User: The target is a PadR family transcriptional regulator from Actinomycetes, with this sequence: MVDDPSPDWPAPWVRAALSTAVLAALQEEPQHGYGIAVALERRGFGRPRGGSLYPLLGGLEDEGLIAASWADGAGGPRRRVYRLTDPGHRRLQEDRDRWRALVDALGDHPPAPADADEPTDSDEPRSPTPR
The starting antibody Fv, given as VH and VL, is: VH: DVQLQESGPSLVKPSQTLSLTCSVTGDSISRKSFSWIRKFPGNRLEYMGFVLSDGIIGYNPSLKSRISITRDTSKNQYYLDLNSVTTEDTATYYCANFYGYYWGQGTLVTVSA VL: DIVLTQSPATLSVTPGNSVSLSCRASQSIKSFLHWYQQKSHESPRLLIKYTSTLVSGIPSRFSGSGSGTDFTLSINSVETEDFGMYFCQQDKNLLQTFGGGTKLEIK

Structure prediction before any mutation:
């Protein structure tokens, strides 16, 4: 039996993509902070400590990309449960598209100039033949 | 593919407890969030409650004194118990994932003497 | 408790025409408003999430708009398969509520 290991992304990539990874985790399920940390680890982003994760969540909430509600467990403590908002869902889609475009920009033939840099559907490669 | 299917009695007498099972196939429920919803005659929908991925439960306040939602991750099942039913509890009962992308086919439960 | 009021209760339309269905919330729910369709003998189907986000696989003739307390589902050029019940639903505070529904029927 073979389980593929979780990716272990380089630290600079984790820093650049962590907010997008949080949005992706919340697209799957509503989560409290610990659940988000577990979901990030499973995606290869490591398990951020509360000292870095909760400021990130606060920033995303301030931007209106996620929202929190209090939920009681049966007989347990109250927890903040996070969900995507409509802007958060759109940001996740935009971020995924931009990351795909970044991969194209790193390829053999970079894409067209930046005045087209708000793509909603930019997964086509741009590979002009060099001279 | 994730599939949800409700099961339980189609007829329950007043004052009894209605007990339903939602069986999930195609994925483990251990980190999933689910809801129970019912549709009354006349096409009105009522949200009954949820269980989140970490086991946190929330109930519709109008049902809070009579409702219990539980799960068994080893059986991949969610459960609904509604106590002290009356004829007003006659409805089609659905389970669904929390975000509402996947619904069971629904099961009609009639409460009648 | 957040009450969603849908109007009209019934909307008769000839296929090919466009319609708009209204949902009003008793208090602001920001963008936490979702739309479902339920055809006869079927389970509800999610059409639009978060006011305006079209769910994958739903035809582009469906669209949603609004914010706060006033929301609209629009169907451009209604097709015969679109007849049935339409519900709005909110989950601003995790506990969800549904509107009373709008029946879309053939004229």
């Amino acid at each position: 039996m073979v389980d593929d290991p979780s990716p272990d992304w380089p630290a600079p990539w984790v820093r650049a993509a962590l907010s997008t990874a949080v949005l992706a985790a919340l697209q799957e399920e509503p989560q409290h902070g610990y659940g988000i940390a577990v979901a990030l680890e499973r995606r290869g982003f490591g398990r951020p400590r509360g000292g870095s994760l909760y400021p990130l969540l606060g920033g995303l909430e301030d931007e209106g990309l996620i929202a929190a509600s209090w939920a009681d467990g049966a007989g347990g403590p109250r927890r903040r449960v996070y969900r995507l908002t409509d802007p958060g869902h759109r940001r996740l889609q935009e971020d995924r598209d931009r990351w795909r475009a970044l991969v194209d920009a790193l390829g053999d033939h970079p894409p067209a100039p930046a005045d087209a840099d708000e793509p909603t559907d930019s997964d086509e490669p741009r590979s002009p033949t060099p001279r | 593919d994730v599939q949800l299917q409700e099961s339980g009695p189609s007829l329950v007498k007043p004052s009894q407890t209605l007990s339903l099972t939602c069986s999930v196939t195609g994925d483990s429920i251990s980190r999933k969030s689910f809801s129970w919803i019912r549709k009354f005659p006349g096409n009105r929908l009522e949200y009954m409650g949820f269980v989140l991925s970490d086991g946190i439960i929330g109930y519709n306040p109008s049902l809070k004194s009579r409702i219990s939602i539980t799960r068994d991750t080893s059986k991949n099942q969610y459960y609904l118990d509604l106590n002290s039913v009356t004829t007003e509890d006659t409805a089609t009962y659905y389970c669904a994932n929390f975000y509402g992308y996947y619904w069971g086919q629904g099961t009609l439960v009639t409460v009648s003497a | 408790d957040i009450v969603l009021t849908q109007s009209p209760a019934t909307l008769s339309v000839t296929p090919g025409n466009s319609v708009s269905l209204s949902c009003r919330a008793s208090q602001s729910i920001k963008s936490f408003l979702h739309w479902y369709q339920q055809k006869s003998h079927e389970s509800p189907r999610l059409l639009i999430k978060y006011t305006s986000t079209l769910v994958s696989g739903i035809p582009s003739r469906f669209s949603g708009s609004g914010s706060g307390t006033d929301f609209t589902l629009s169907i451009n050029s209604v097709e015969t398969e679109d007849f049935g019940m339409y519900f709005c639903q909110q989950d601003k505070n995790l506990l969800q509520t549904f509107g009373g529904g709008t029946k879309l029927e053939i004229k």
Everything said here about structure and binding is inferred by computation; none of it has been observed in an experiment. Take the first variant: what happens when VH Tyr99, in CDR-H3, becomes Ile?

Expert: With VH Tyr99 to Ile, the variant ranks far worse than the starting design, which stays as the template. Numbering is sequential along each chain. In the template, Tyr99 hydrogen-bonds to the backbone of target Leu26 and lies against Gln27, Glu28, Glu29 and Pro30, where a helix runs into a loop. With Ile, the model no longer settles on a reliable arrangement at this spot. A likely reason is that Ile has neither the hydroxyl nor the aromatic ring that Tyr brings.

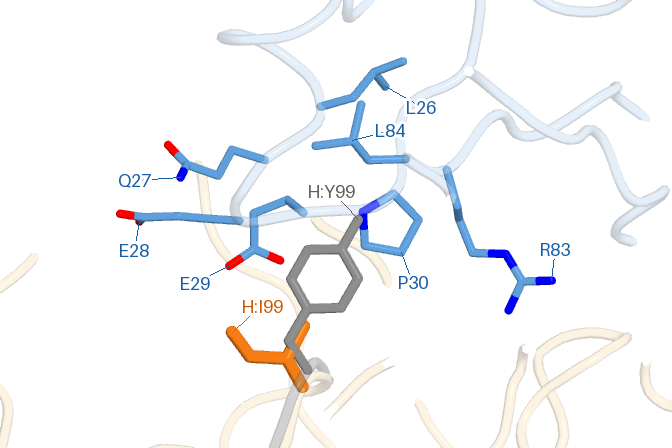
VH Tyr99 to Ile, with the old side chain in gray, the new one in orange and target residues including Leu26, Glu28, Glu29 and Pro30 in blue. Only one of the repeated predictions is pictured each time, with dashes for its possible hydrogen bonds; the text goes by what most predictions agree on, which may be fewer bonds.

User: On the light chain, what does VL Asp91 to Gln do in CDR-L3?

Expert: VL Asp91 to Gln makes the modelled interface deteriorate sharply, so the template is still the starting design. Asp91 forms a salt bridge with target Arg83, on a strand, and its backbone also hydrogen-bonds to that residue. Once Gln is in place, the contact is no longer predicted with any confidence. Gln is close to Asp in size but carries no charge, so the lost salt bridge probably matters most.

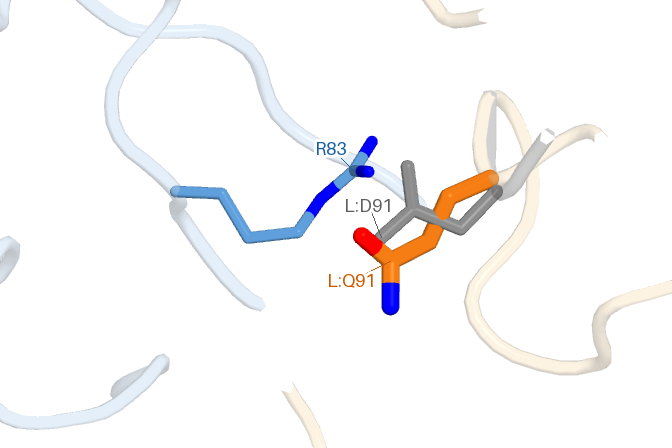
VL Asp91 to Gln, shown beside target Arg83.

User: Now three mutations at once: VH Ser53 to Lys in CDR-H2, VH Tyr99 to Asn in CDR-H3 and VL Tyr50 to Asn in CDR-L2. How does that variant fare?

Expert: The triple variant of VH Ser53 to Lys, VH Tyr99 to Asn and VL Tyr50 to Asn ranks worse, and none of the three is kept. Lys53 does gain ground, touching target Glu29 and Gln31 where Ser53 only grazes Pro30 and Gln31. Asn99 keeps one hydrogen bond, now to the backbone of Glu28, but gives up Tyr99's broad contact with the loop. Asn50 still meets Asp86 but loses His89. Elsewhere, VH Asp54 loses its salt bridge with Arg79 and VL Thr53 its contact with His89. Asn is much smaller than Tyr, which may account for the thinner contacts, though the three effects can't be separated here.

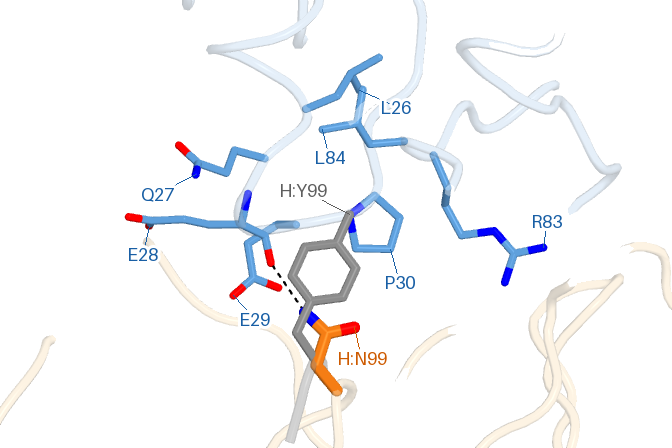
VH Tyr99 to Asn from the triple variant, near target residues including Leu26, Glu28, Glu29 and Pro30.

User: And VH Ser53 to Pro, made by itself?

Expert: VH Ser53 to Pro ranks better, and Pro53 joins the template. The Ser it replaces has only slight contact with target Pro30 and Gln31. Pro53 rests against both of them and reaches Glu29 as well. The gain plausibly comes from a larger, nonpolar side chain covering more of this loop.

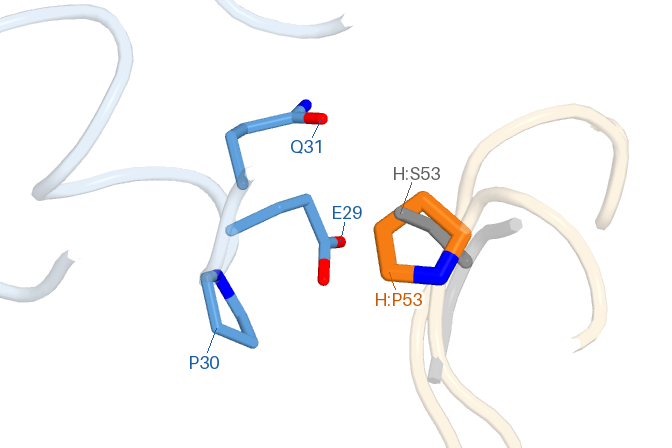
VH Ser53 to Pro, with target Glu29, Pro30 and Gln31.

User: With Pro53 in place, what about VH Arg31 to Asp in CDR-H1?

Expert: VH Arg31 to Asp ranks worse, so Arg31 stays. That is a surprise on paper. Arg31 lies against target Arg42, a pairing of like charges, whereas Asp31 is modelled in a salt bridge with that same Arg42. The new contact looks more favorable than the old one, and nothing else in the predicted contacts explains the drop.

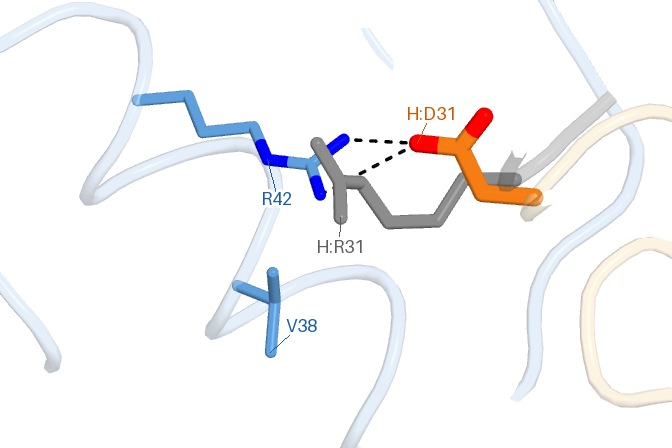
VH Arg31 to Asp, with target Val38 and Arg42.

User: What does VL Ser31 to Val do in CDR-L1?

Expert: With VL Ser31 to Val, the modelled interface deteriorates and the template is unchanged. Ser31 hydrogen-bonds to the backbone of target Asp86, at the start of a helix, and sits snugly against that residue. Val31 is left with only a faint touch. A new backbone-to-backbone hydrogen bond between VH Ile57 and target Ala74 doesn't make up for it. Val's side chain cannot hydrogen-bond, which probably explains much of the loss.

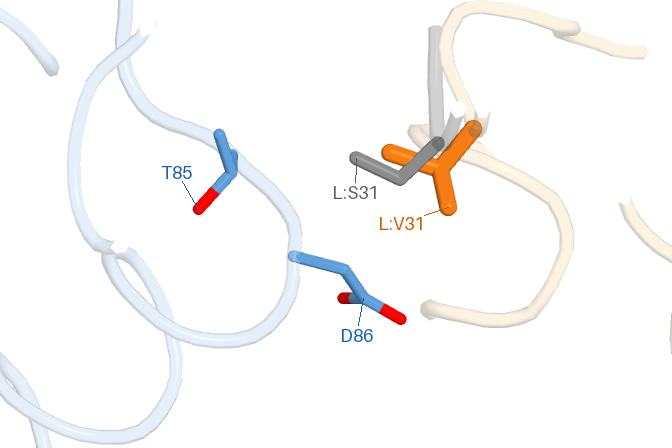
VL Ser31 to Val, with target Thr85 and Asp86.

User: Next is another group of three: VH Asp54 to Trp in CDR-H2, VH Phe98 to Glu in CDR-H3 and VL Thr53 to Ile in CDR-L2. What is predicted?

Expert: Combining VH Asp54 to Trp, VH Phe98 to Glu and VL Thr53 to Ile gives a variant that ranks far worse; the template keeps all three original residues. There, Asp54 hydrogen-bonds to target His32, Phe98 rests on Pro30, and Thr53 hydrogen-bonds to Asp86 while touching His89. In the variant, none of the three positions has a dependable predicted contact. Putting a charged Glu where a nonpolar Phe meets Pro30 is one possible cause, but this variant alone cannot say which mutation does the damage.

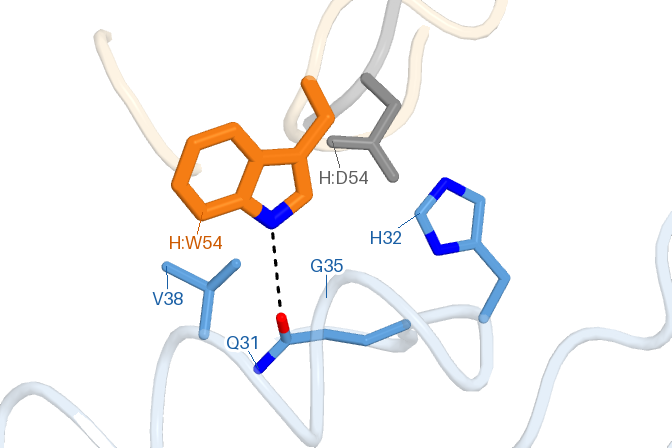
VH Asp54 to Trp from the triple variant, with target Gln31, His32, Gly35 and Val38.

User: What if VH Asp54 to Trp is made alone?

Expert: On its own, VH Asp54 to Trp ranks better, and Trp54 is carried forward alongside Pro53. Asp54's contacts are limited to His32. Trp54 keeps touching His32, hydrogen-bonds to Gln31, and extends to Tyr34, Gly35 and Val38 on the neighboring helix. Two nearby VH residues gain contacts too, Leu52 with Pro30 and Ile56 with His32. The large aromatic side chain likely helps by covering surface that Asp is too small to reach. This also suggests that Trp54 was not what sank the previous group.

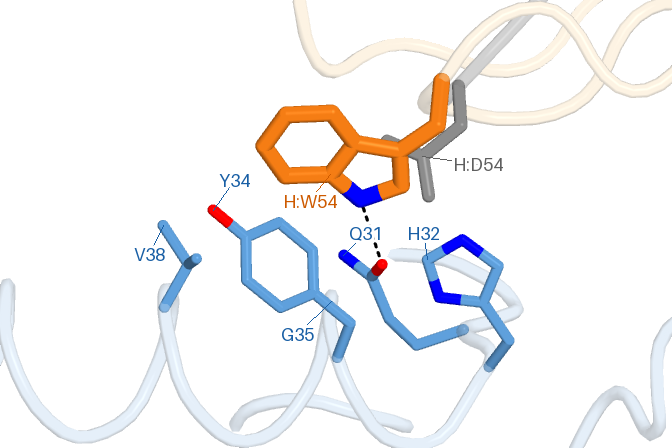
VH Asp54 to Trp made alone, with target Gln31, His32, Tyr34, Gly35 and Val38.

User: On that template, how do VH Phe98 to Arg, VL Tyr50 to Lys and VL Leu94 to Ile do together?

Expert: Together, VH Phe98 to Arg, VL Tyr50 to Lys and VL Leu94 to Ile make the modelled interface far worse, and all three are dropped. Before the change, Phe98 covers target Pro30, Tyr50 lies on Asp86 and His89, and Leu94 nestles among Ser69, Val81 and Arg83 on the strands. Afterward, no reliable contact is predicted at any of them. Exchanging nonpolar Phe98 for a charged residue is again a plausible contributor, but the blame can't be assigned within the group.

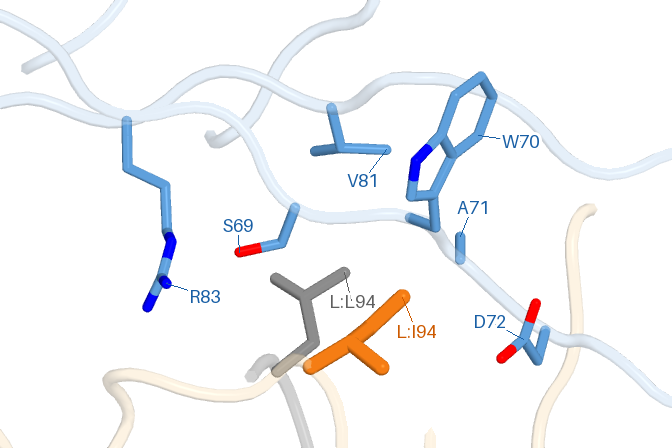
VL Leu94 to Ile from the triple variant, laid onto the earlier design's pose, with target residues including Ser69, Val81 and Arg83.

User: And VL Leu94 to Tyr, as a single mutation in CDR-L3?

Expert: VL Leu94 to Tyr ranks far worse, so Leu94 remains. The local contacts give little warning of this: Tyr94 still touches target Ser69, Val81 and Arg83, and even adds a hydrogen bond to the backbone of Val81. There are shifts on the VH side, where Pro53 trades its contact with Glu29 for Pro30, and Ile56 trades His32 for Ala71. Tyr may simply be too bulky for this spot, but the contacts don't account for so large a drop.

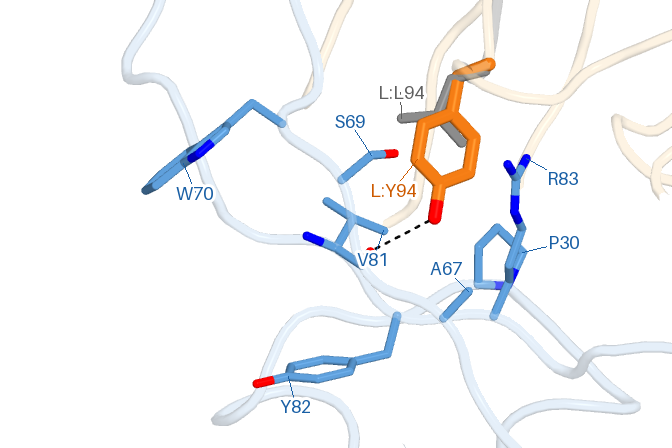
VL Leu94 to Tyr, with target residues including Ser69, Val81 and Arg83.

User: How about a subtler change, VH Ile57 to Val in CDR-H2?

Expert: Even VH Ile57 to Val ranks worse, and the template holds. Ile57 only skims target Asp72, Gly73 and Ala74; Val57 skims Asp72 alone. The variant also loses the hydrogen bond between Trp54 and Gln31. Val is slightly smaller than Ile, which fits the reduced contact, though whether that also disturbs Trp54 is unclear.

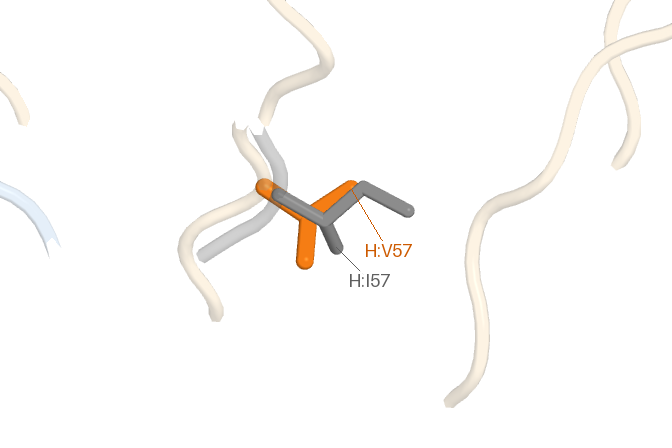
VH Ile57 to Val, with no target residue close enough to be drawn.

User: What does VL Thr53 to Ile do when tested alone?

Expert: VL Thr53 to Ile leaves the ranking about where it was, and the template keeps Thr53. The Thr hydrogen-bonds to target Asp86. Ile53 gives that up but rests against His89, while neighboring VL Ser52 picks up a hydrogen bond to Arg90. A polar contact is exchanged for a nonpolar one, and the two seem to balance out.

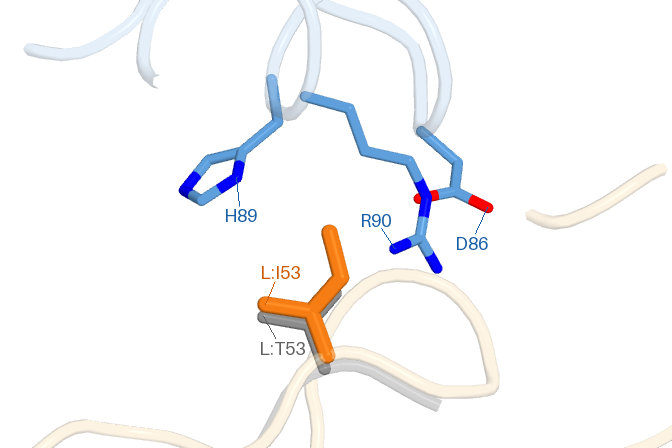
VL Thr53 to Ile, with target Asp86, His89 and Arg90.

User: Does VH Tyr99 to Ile behave the same on the current template, with Pro53 and Trp54 present?

Expert: VH Tyr99 to Ile still ranks worse here, though the drop is not as large as it was against the starting design. Tyr99 hydrogen-bonds to the backbone of target Leu26 and lies on Glu28, Glu29 and Pro30; Ile99 merely brushes Glu28. VH Arg31 also loses its contact with Arg42. The same inference holds: Ile supplies neither the hydroxyl nor the ring. Tyr99 stays.

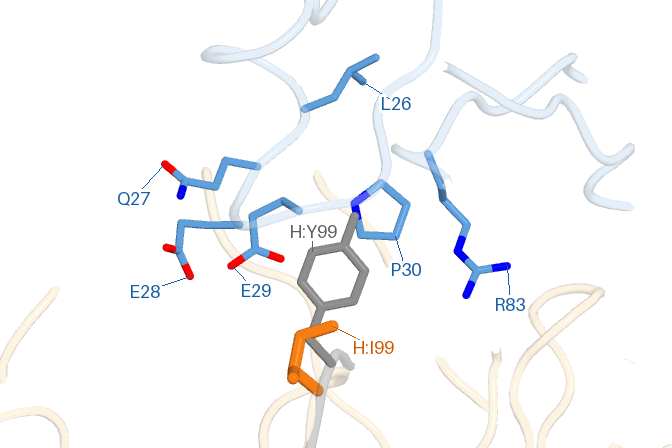
VH Tyr99 to Ile on the updated template, with target residues including Leu26, Glu28, Glu29 and Pro30.

User: And VH Tyr59 to Ile, at the edge of CDR-H2?

Expert: VH Tyr59 to Ile makes no real difference to the ranking, and Tyr59 is retained. Neither side chain has a lasting contact with the target in the model, so a neutral result is what one would expect from the contacts.

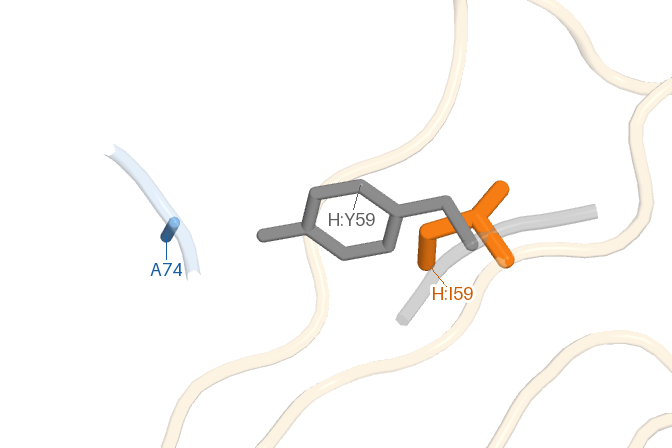
VH Tyr59 to Ile, with target Ala74 the only target residue drawn.

User: Consider one more group: VH Tyr101 to Glu in CDR-H3, VL Tyr50 to Ser in CDR-L2 and VL Lys92 to Met in CDR-L3. What is the result?

Expert: With VH Tyr101 to Glu, VL Tyr50 to Ser and VL Lys92 to Met, the variant ranks better, and all three enter the template. Position 101 has no steady target contact before or after. At position 50, Tyr's contacts with Asp86 and His89 give way to a hydrogen bond from Ser to the backbone of Asp86. Met92 preserves the hydrogen bonds to Ser69 and Arg83, as expected, since the binder's backbone makes them. Nearby, VL Ser31 regains its hydrogen bond to the backbone of Asp86, and VL Lys49 now touches His89, while VH Ile56 loses His32. The small, polar Ser50 may suit the area around Asp86, but no variant isolates any of these mutations, so the credit is shared.

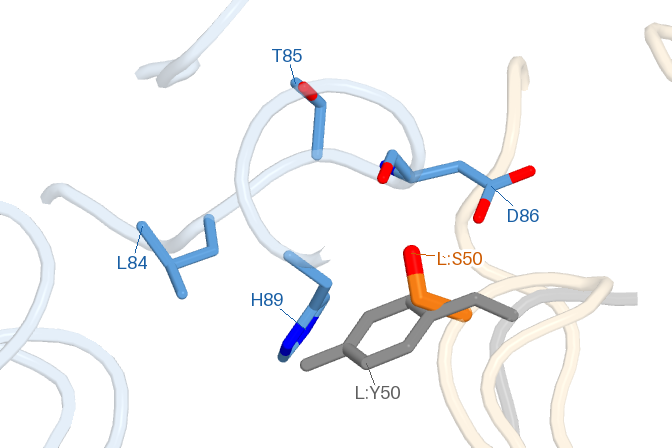
VL Tyr50 to Ser from the triple variant, with target Leu84, Thr85, Asp86 and His89.

User: On this newest template, what does VH Phe98 to Asp do?

Expert: VH Phe98 to Asp ranks far worse, and Phe98 is kept. Phe98 rests on target Pro30, and with Asp there the model has no trustworthy contact to show. This time the mutation stands alone, so the loss belongs to it. Nonpolar Phe suits Pro30 in a way a charged side chain probably cannot, which also fits the poor showing of the groups containing Glu98 and Arg98.

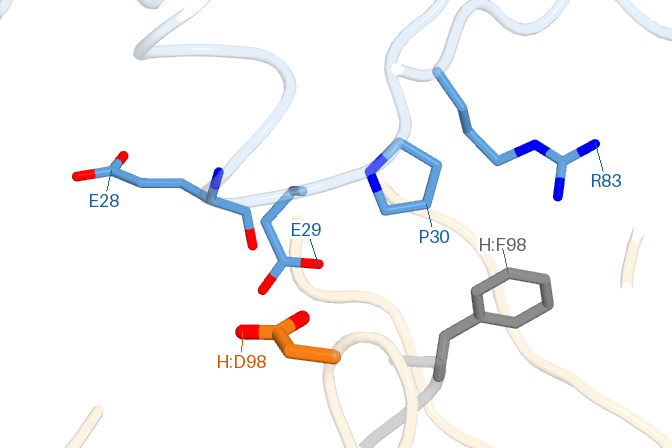
VH Phe98 to Asp, laid onto the earlier design's pose, with target Glu28, Glu29, Pro30 and Arg83.

User: Which design comes out on top, then?

Expert: The best design is the template carrying VH Ser53 to Pro, VH Asp54 to Trp, VH Tyr101 to Glu, VL Tyr50 to Ser and VL Lys92 to Met. It ranks far better than the starting design, and its interface is predicted with confidence. Whether it really binds is unknown.

The best design, VH and VL: VH: DVQLQESGPSLVKPSQTLSLTCSVTGDSISRKSFSWIRKFPGNRLEYMGFVLPWGIIGYNPSLKSRISITRDTSKNQYYLDLNSVTTEDTATYYCANFYGEYWGQGTLVTVSA VL: DIVLTQSPATLSVTPGNSVSLSCRASQSIKSFLHWYQQKSHESPRLLIKSTSTLVSGIPSRFSGSGSGTDFTLSINSVETEDFGMYFCQQDMNLLQTFGGGTKLEIK

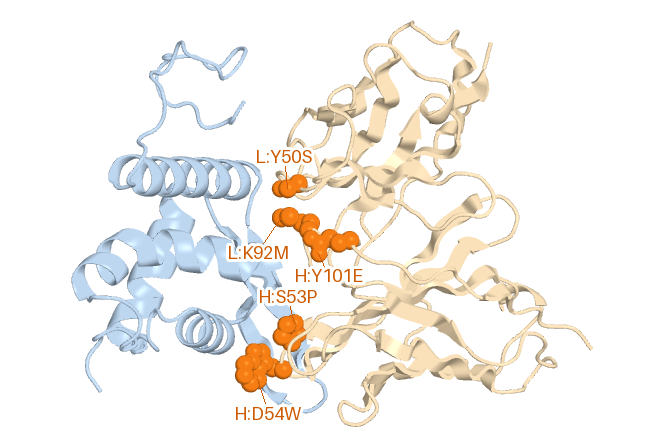
The whole complex of the best design, with the target in pale blue, the binder in pale orange and the side chains that differ from the start as orange spheres.

User: What does this target want from a binder?

Expert: The predictions favor a VH that covers the loop from Glu29 to His32 and the helix ends beside it. Position 99 calls for Tyr, which combines a ring with a hydrogen bond to the backbone of Leu26; Ile falls short twice, and Asn does no better within a group. Position 98 needs a nonpolar, aromatic Phe against Pro30, and charged residues are best avoided there. Pro at 53 and a large aromatic Trp at 54 each improve the modelled interface on their own. Ile57 is worth keeping over Val, and Arg31 over Asp, although the contacts don't explain the latter.

On the VL side, position 91 wants a negative charge to pair with Arg83, and Gln is a poor substitute. Position 94 favors Leu among Ser69, Val81 and Arg83; Tyr is clearly disfavored, while Ile has been seen only in a failing group. Ser31 should stay small and able to hydrogen-bond near Asp86. Position 53 accepts Thr or Ile equally well. Ser50 and Met92 are reasonable choices, but their support, like that for VH Glu101, comes from a single shared result. Asn50 and Lys50 appear only in groups that rank worse, so they are doubtful rather than ruled out.

The broader lesson is to match the surface: nonpolar bulk over Pro30 and the adjoining helix, a negative charge facing Arg83, and small polar groups beside Asp86. A new contact is no guarantee, however, since Asp31 and Tyr94 both gain one and still rank worse.